User: Which surface of the target, an FCD domain-containing protein from Streptomycetaceae, does this 71-residue minibinder cover?

Target: MRATLESAAAKLAAERRTEKDLKQLDALLLRREEAWESGEAESFVTADATFHLAVVGASHNEVMTAMYADLGELLRDALRADVGAELTPGAHMDHTRLVDAIRTGDTEAAAREAASYPFQCRPGRPGIGIG

Starting binder: MKRLRRLMKETKKLIKEVREELPEKLRKFYEDYLKVLENISDDEAEIKEAELNLEVIISFLREIKEAKDNN

Predicted starting complex, target first:
Amino acid sequence: MRATLESAAAKLAAERRTEKDLKQLDALLLRREEAWESGEAESFVTADATFHLAVVGASHNEVMTAMYADLGELLRDALRADVGAELTPGAHMDHTRLVDAIRTGDTEAAAREAASYPFQCRPGRPGIGIG
Amino acid sequence: MKRLRRLMKETKKLIKEVREELPEKLRKFYEDYLKVLENISDDEAEIKEAELNLEVIISFLREIKEAKDNN
Repeated sequence: MRATLESAAAKLAAERRTEKDLKQLDALLLRREEAWESGEAESFVTADATFHLAVVGASHNEVMTAMYADLGELLRDALRADVGAELTPGAHMDHTRLVDAIRTGDTEAAAREAASYPFQCRPGRPGIGIG
Repeated sequence: MKRLRRLMKETKKLIKEVREELPEKLRKFYEDYLKVLENISDDEAEIKEAELNLEVIISFLREIKEAKDNN
């Protein structure tokens, strides 16, 4: 479910992003890395969710943004359950390639990178297999 | 406009097929959006955006349906 929305939003983001969007994405990547290094699970969950919401926001599609906001709380709750004991190495997947694809306007690379992240960072989806 | 109406019909059908698996908040959001689209203007840019939104929604609903059918 999440992968389809994020891929479509990332494709639009590569077409529609502004310089303000790119500045925000760069800052949120840094905050996400800082949260990972802090070892605080809730800080990382919040920073990761904030980053992905900003990617969807760069699409400038209000419907997709609203869809993602509604899904985001469910996915954050699932991630909290998975991360509650410790941060997993898979959650620290490199998101720089997604931002680079959006910056350069490479719509297919942006969609591809966005689809990759949900599979590796899908909190609360063990064994569901939604493709 | 024909494509938009086809996508709306498919969306309505899928919502019914996965109604018990679809969280109520998401179902209401999709149904409200479909009501908005019933009065969409003739603006081609608005129509294309609506088609894109429905394609994403349909893809979500199909994933839920596939998960339901496999379990």

Reply: Its second and third helices cover a largely helical, hydrophobic patch with polar edges. All structures and outcomes here come from computer predictions rather than experiments.

User: What would you expect from the binder substitution Ile64Met?

Reply: Roughly unchanged binding. Methionine reaches target Met1, whereas isoleucine has no steady contact, but the extra touch brings no evident gain. The starting design remains the parent.

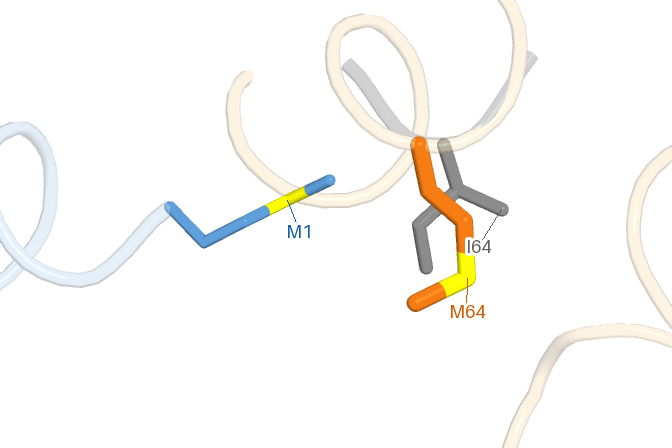
Ile64Met beside target Met1, with the old side chain gray, the new one orange and target residues blue. In every panel, a dashed line is a polar contact in that particular model; only those that persist from model to model count as bonds in the text.

User: Do Tyr30Trp, Glu46Val and Phe60Ile together make it stick better?

Reply: Yes, predicted binding improves, and this variant becomes the parent. Binder Trp30 packs against target Met67, as tyrosine does, and neither side chain at 46 makes steady contact. Binder Ile60 keeps target Met1, trading Met67 and Leu71 for Thr4, while binder Ser59 loses its hydrogen bond to that threonine. The smaller isoleucine may fit better, but no substitution can be credited alone.

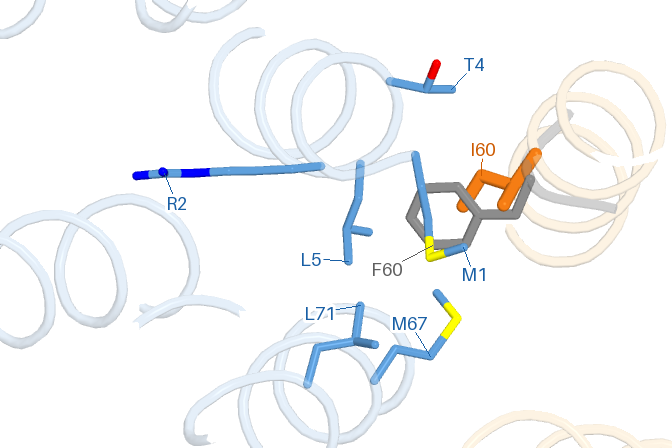
Phe60Ile among target Met1, Thr4, Met67 and Leu71.

User: Leu26Ile, Ile57Lys and Glu63Lys: good idea or bad for binding?

Reply: Bad: predicted binding drops sharply, with no reliable pose. In the parent, binder Leu26 only grazes the target, Ile57 rests on target Met67, and binder Glu63 hydrogen-bonds to target Thr4 and the Met1 backbone. The lysines may put charge against a hydrophobic surface and remove those bonds.

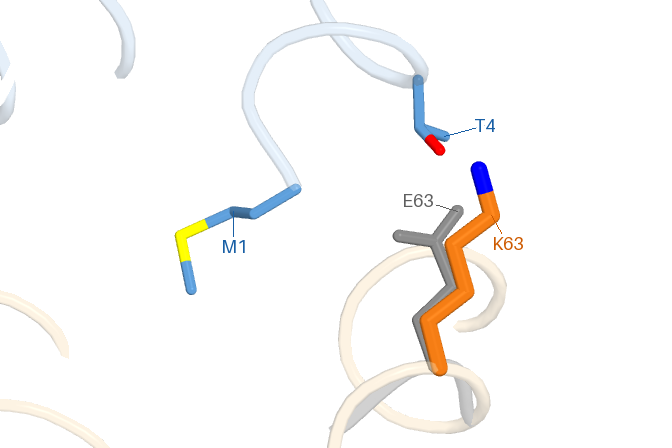
Glu63Lys near target Met1 and Thr4, laid onto the parent's pose.

User: How would Phe29Leu with Asp69Glu change the interaction?

Reply: It likely wouldn't. Binder Leu29 keeps phenylalanine's contacts with target Ala66 and Met67 but loses Val63, suggesting the ring is dispensable. Neither acid at binder position 69 steadily touches the target. The parent stays.

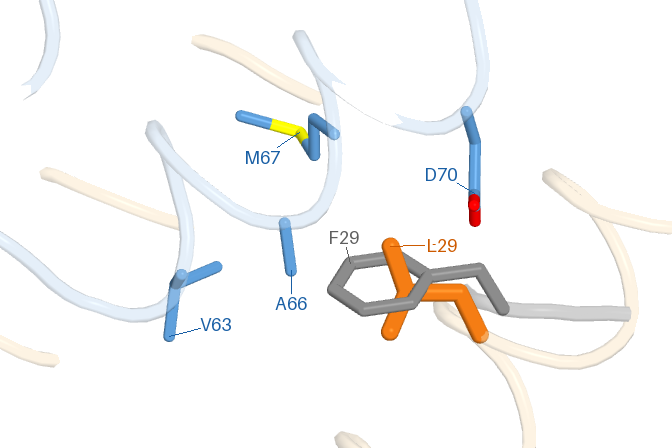
Phe29Leu beside target Val63, Ala66 and Met67.

User: Imagine the parent with Glu49Ser and Asn53Ser. How would its affinity compare?

Reply: Far lower predicted affinity, and no dependable placement. Binder Glu49 forms a salt bridge with target Arg16, and both it and binder Asn53 hydrogen-bond to target Asn61. Asn53 also touches target Val63. Serines are probably too short to sustain this network.

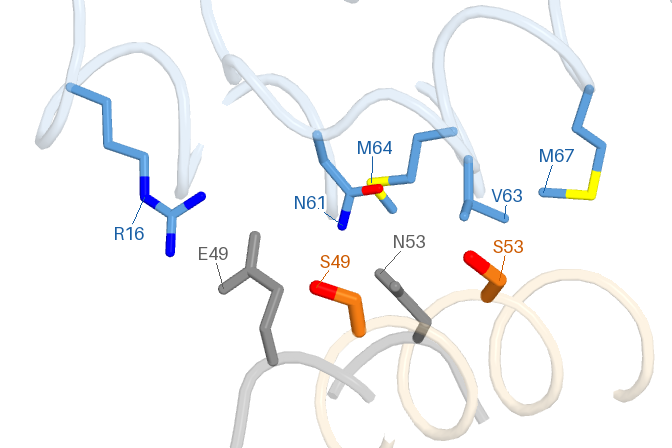
Glu49Ser and Asn53Ser near target Arg16, Asn61 and Val63.

User: Tell me whether Ile64Met gains or loses affinity on the current parent.

Reply: Neither; computed affinity is about the same. Binder Ile64 now already touches target Met1, and methionine simply preserves that hydrophobic contact. Isoleucine stays.

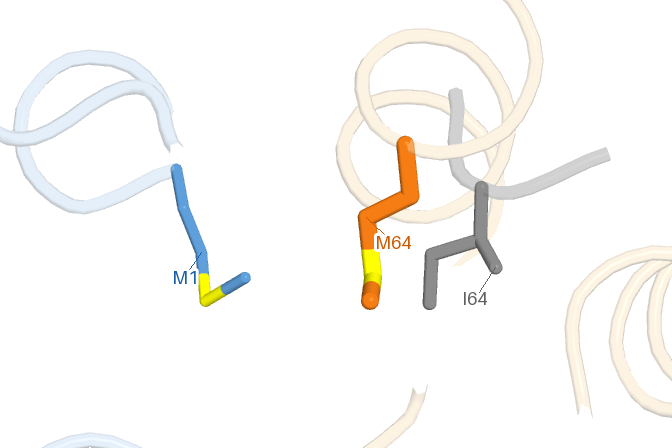
Ile64Met next to target Met1.

User: What should I expect from Tyr33Trp, Asn53Arg and Val56Ile?

Reply: Expect much weaker binding, with no credible pose. In the parent, binder Tyr33 and Asn53 lie against target Val63, and binder Val56 against target Leu5. All three replacements are larger, so crowding is plausible, as is losing the hydrogen bond to target Asn61.

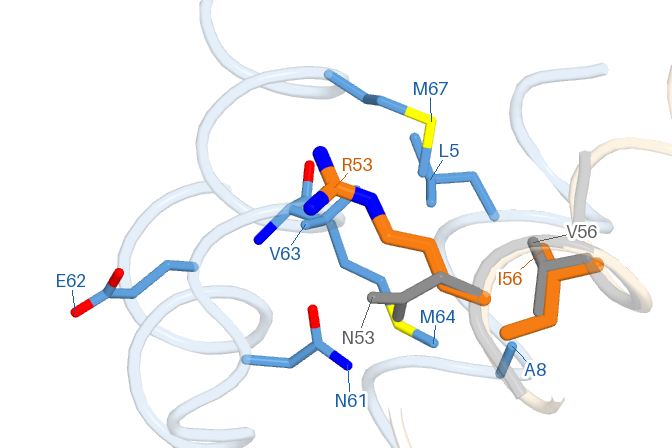
Val56Ile and Asn53Arg near target Leu5, Asn61 and Val63, overlaid on the parent's pose.

User: Do Leu52Gln, Asn53Phe and Glu63Tyr improve binding?

Reply: No, predicted binding is far worse and the pose uncertain. Glutamine puts a polar group where binder Leu52 meets target Leu12 and Met64, while aromatic rings replace the hydrogen-bonding binder Asn53 and Glu63. Any of these could be responsible.

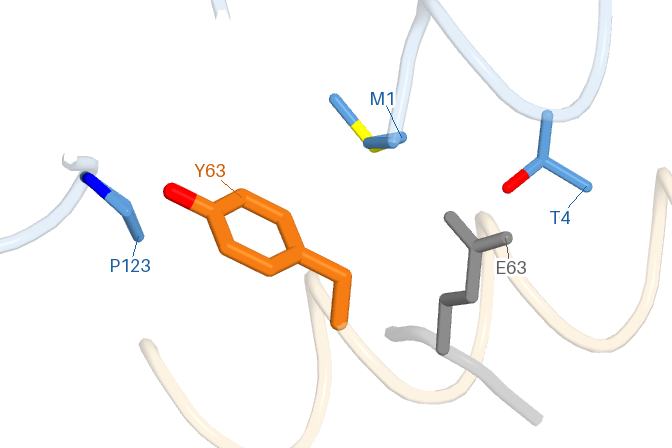
Glu63Tyr with target Met1, Thr4 and Pro123.

User: Is Val56Ile alone a good idea?

Reply: No, predicted binding drops. Valine at this third-helix position touches target Leu5, whereas isoleucine meets target Ala8 and Met64 instead. The site may be too snug for an extra carbon, so valine stays.

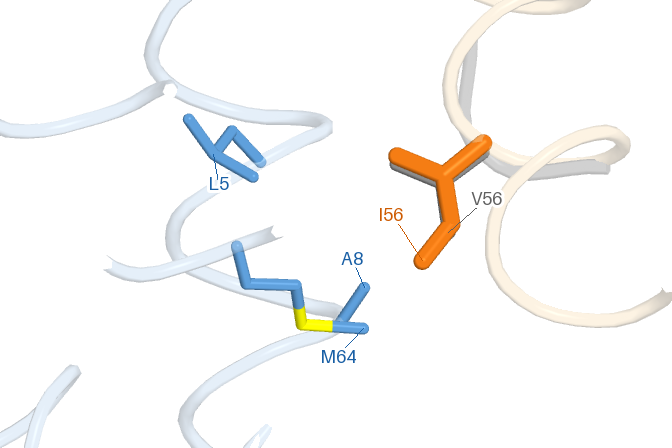
Val56Ile among target Leu5, Ala8 and Met64.

User: How would Val46Ala affect the interaction?

Reply: Probably very little. Neither side chain makes steady target contact from this spot on the binder's third helix, and the parent keeps valine.

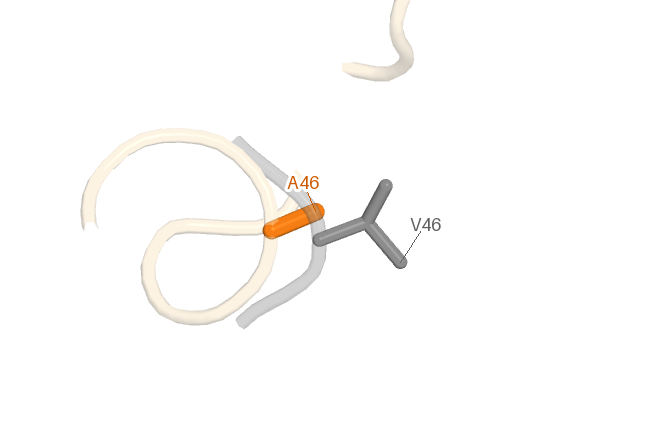
Val46Ala, with no target residue close enough to draw.

User: Suppose a variant carries Phe29Met, Asn53Pro and Glu63Arg. How does it compare?

Reply: Its modelled affinity is much lower, and its placement unresolved. Methionine replaces the ring lying on target Val63, Ala66 and Met67. The likelier problems are proline, which can disrupt the binder's third helix and lacks the amide that bonds to target Asn61, and arginine, which reverses the charge facing target Met1 and Thr4.

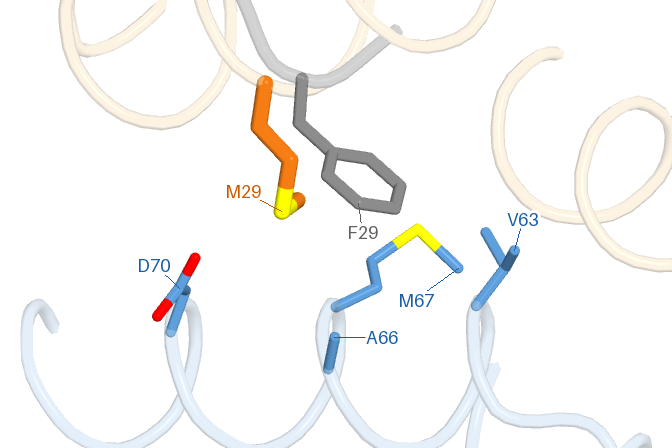
Phe29Met near target Val63, Ala66 and Met67.

User: Does Asn53Lys with Ile57Val gain or lose affinity?

Reply: It loses heavily in the prediction, leaving no trustworthy pose. Lysine may be unable to reproduce asparagine's bond to target Asn61, and valine offers target Met67 less surface. Their separate effects are unknown.

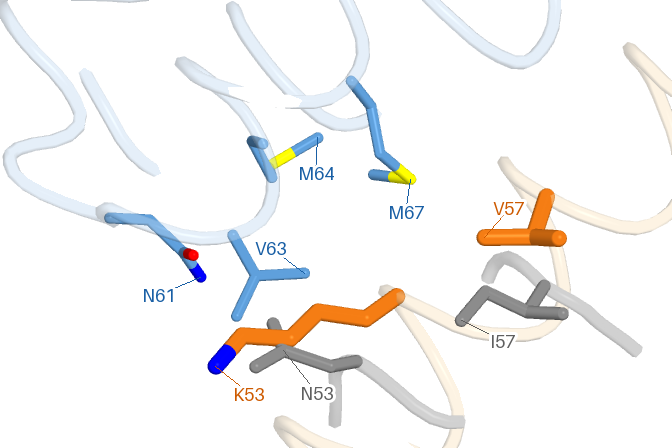
Asn53Lys and Ile57Val near target Asn61, Val63 and Met67.

User: What would you expect from Phe29Gly?

Reply: Expect stronger binding, making this the new parent. The second-helix ring contacts target Val63, Ala66 and Met67, while glycine has no steady contact and usually destabilizes helices. The contacts don't explain the gain.

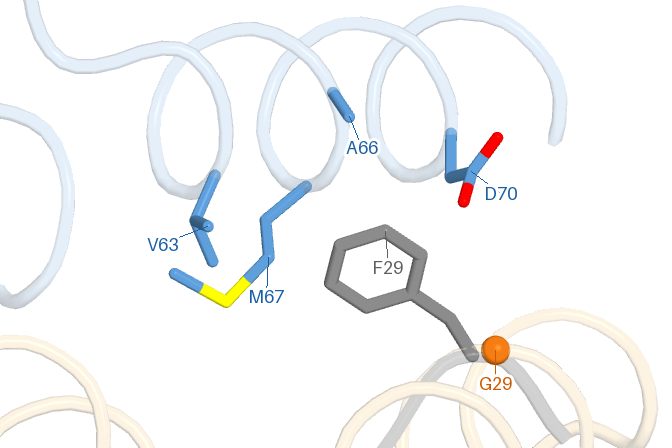
Phe29Gly beside target Val63, Ala66, Met67 and Asp70.

User: Do Leu22Ile and Lys48Ala help it stick?

Reply: Yes, predicted binding improves, and both carry forward into the parent. Neither binder position, 22 in a loop or 48 in the third helix, steadily touches the target before or after. Binder Leu26 gains contact with target Met67, suggesting an indirect adjustment from either or both.

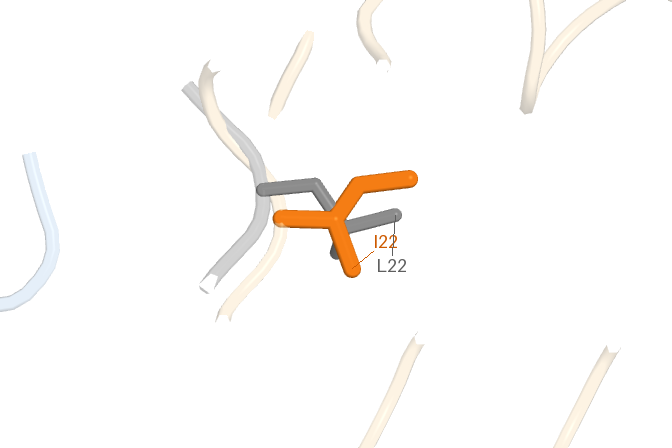
Leu22Ile, with no target residue near enough to show.

User: Leu52Met: good or bad for binding?

Reply: Neither, really; predicted binding holds steady. Methionine keeps target Leu12 but loses target Met64, and its similar hydrophobic bulk apparently suffices. Leucine stays.

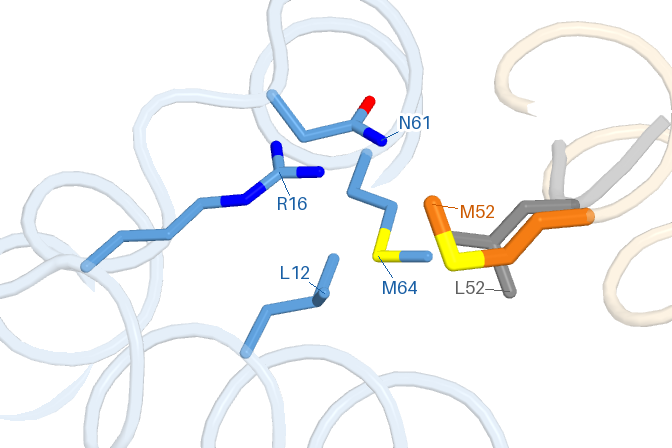
Leu52Met near target Leu12 and Met64.

User: How would Trp30Met change the interaction?

Reply: It likely wouldn't change its strength. Tryptophan's contact with target Met67 disappears, while binder Ala67 picks up target Pro123. That may compensate, or the ring may contribute little. The parent keeps tryptophan.

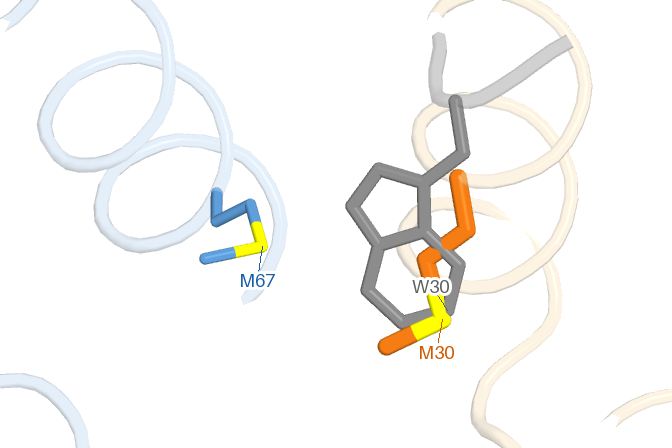
Trp30Met beside target Met67.

User: Imagine Leu26Val, Glu49Trp and Leu52Met together. How would affinity compare?

Reply: Far lower predicted affinity, without a convincing pose. Leu52Met is tolerated alone, which points toward the others. Tryptophan cannot form binder Glu49's salt bridge with target Arg16 and may disrupt bonding to target Asn61, while valine may fall short of target Met67.

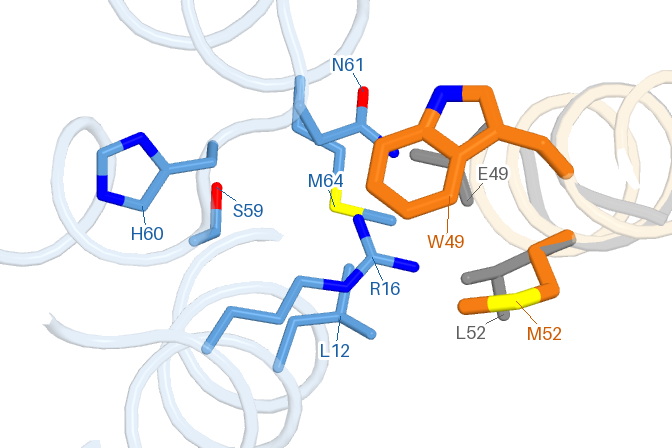
Leu26Val's companion substitutions Glu49Trp and Leu52Met near target Leu12, Arg16, Asn61 and Met64, laid onto the parent's pose.

User: Which design is best overall?

Reply: The one carrying Leu22Ile, Phe29Gly, Tyr30Trp, Glu46Val, Lys48Ala and Phe60Ile. It is predicted to bind far better than the start, with a confidently modelled interface.

Its sequence: MKRLRRLMKETKKLIKEVREEIPEKLRKGWEDYLKVLENISDDEAVIAEAELNLEVIISILREIKEAKDNN

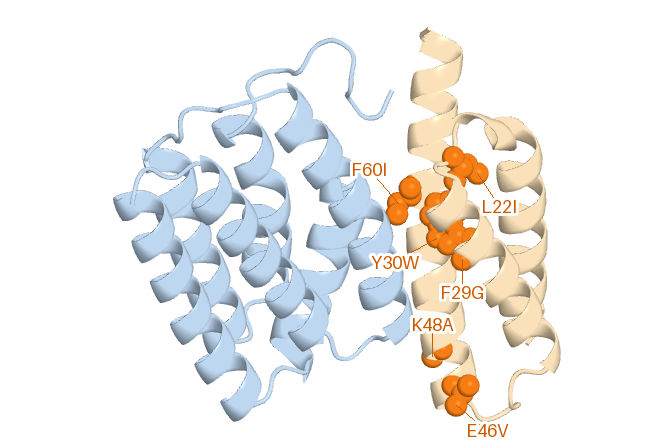
The final complex, with the target pale blue, the binder pale orange and side chains that differ from the start as orange spheres.

User: What does this target want from a binder?

Reply: The predictions favor hydrophobic packing with polar anchors. Binder position 52 takes leucine or methionine against target Leu12, and 56 prefers valine to isoleucine beside target Leu5, Ala8 and Met64. Binder Leu26, Trp30 and Ile57 cover target Met67, though the tryptophan is replaceable. Binder Tyr33 covers target Val63, and binder Ile60 and Ile64 meet target Met1.

The apparent anchors are binder Glu49, pairing with target Arg16 and Asn61; binder Asn53, bonding to that same asparagine; and binder Glu63, bonding to target Thr4 and the Met1 backbone. Every variant altering one fares far worse, though always with other substitutions present. At the rim, binder Lys25 forms a salt bridge with target Glu73, which no variant tests.

The predictions favor glycine over phenylalanine at binder position 29, and argue against enlarging 56, introducing polar or charged groups at the hydrophobic contacts, or replacing the anchors.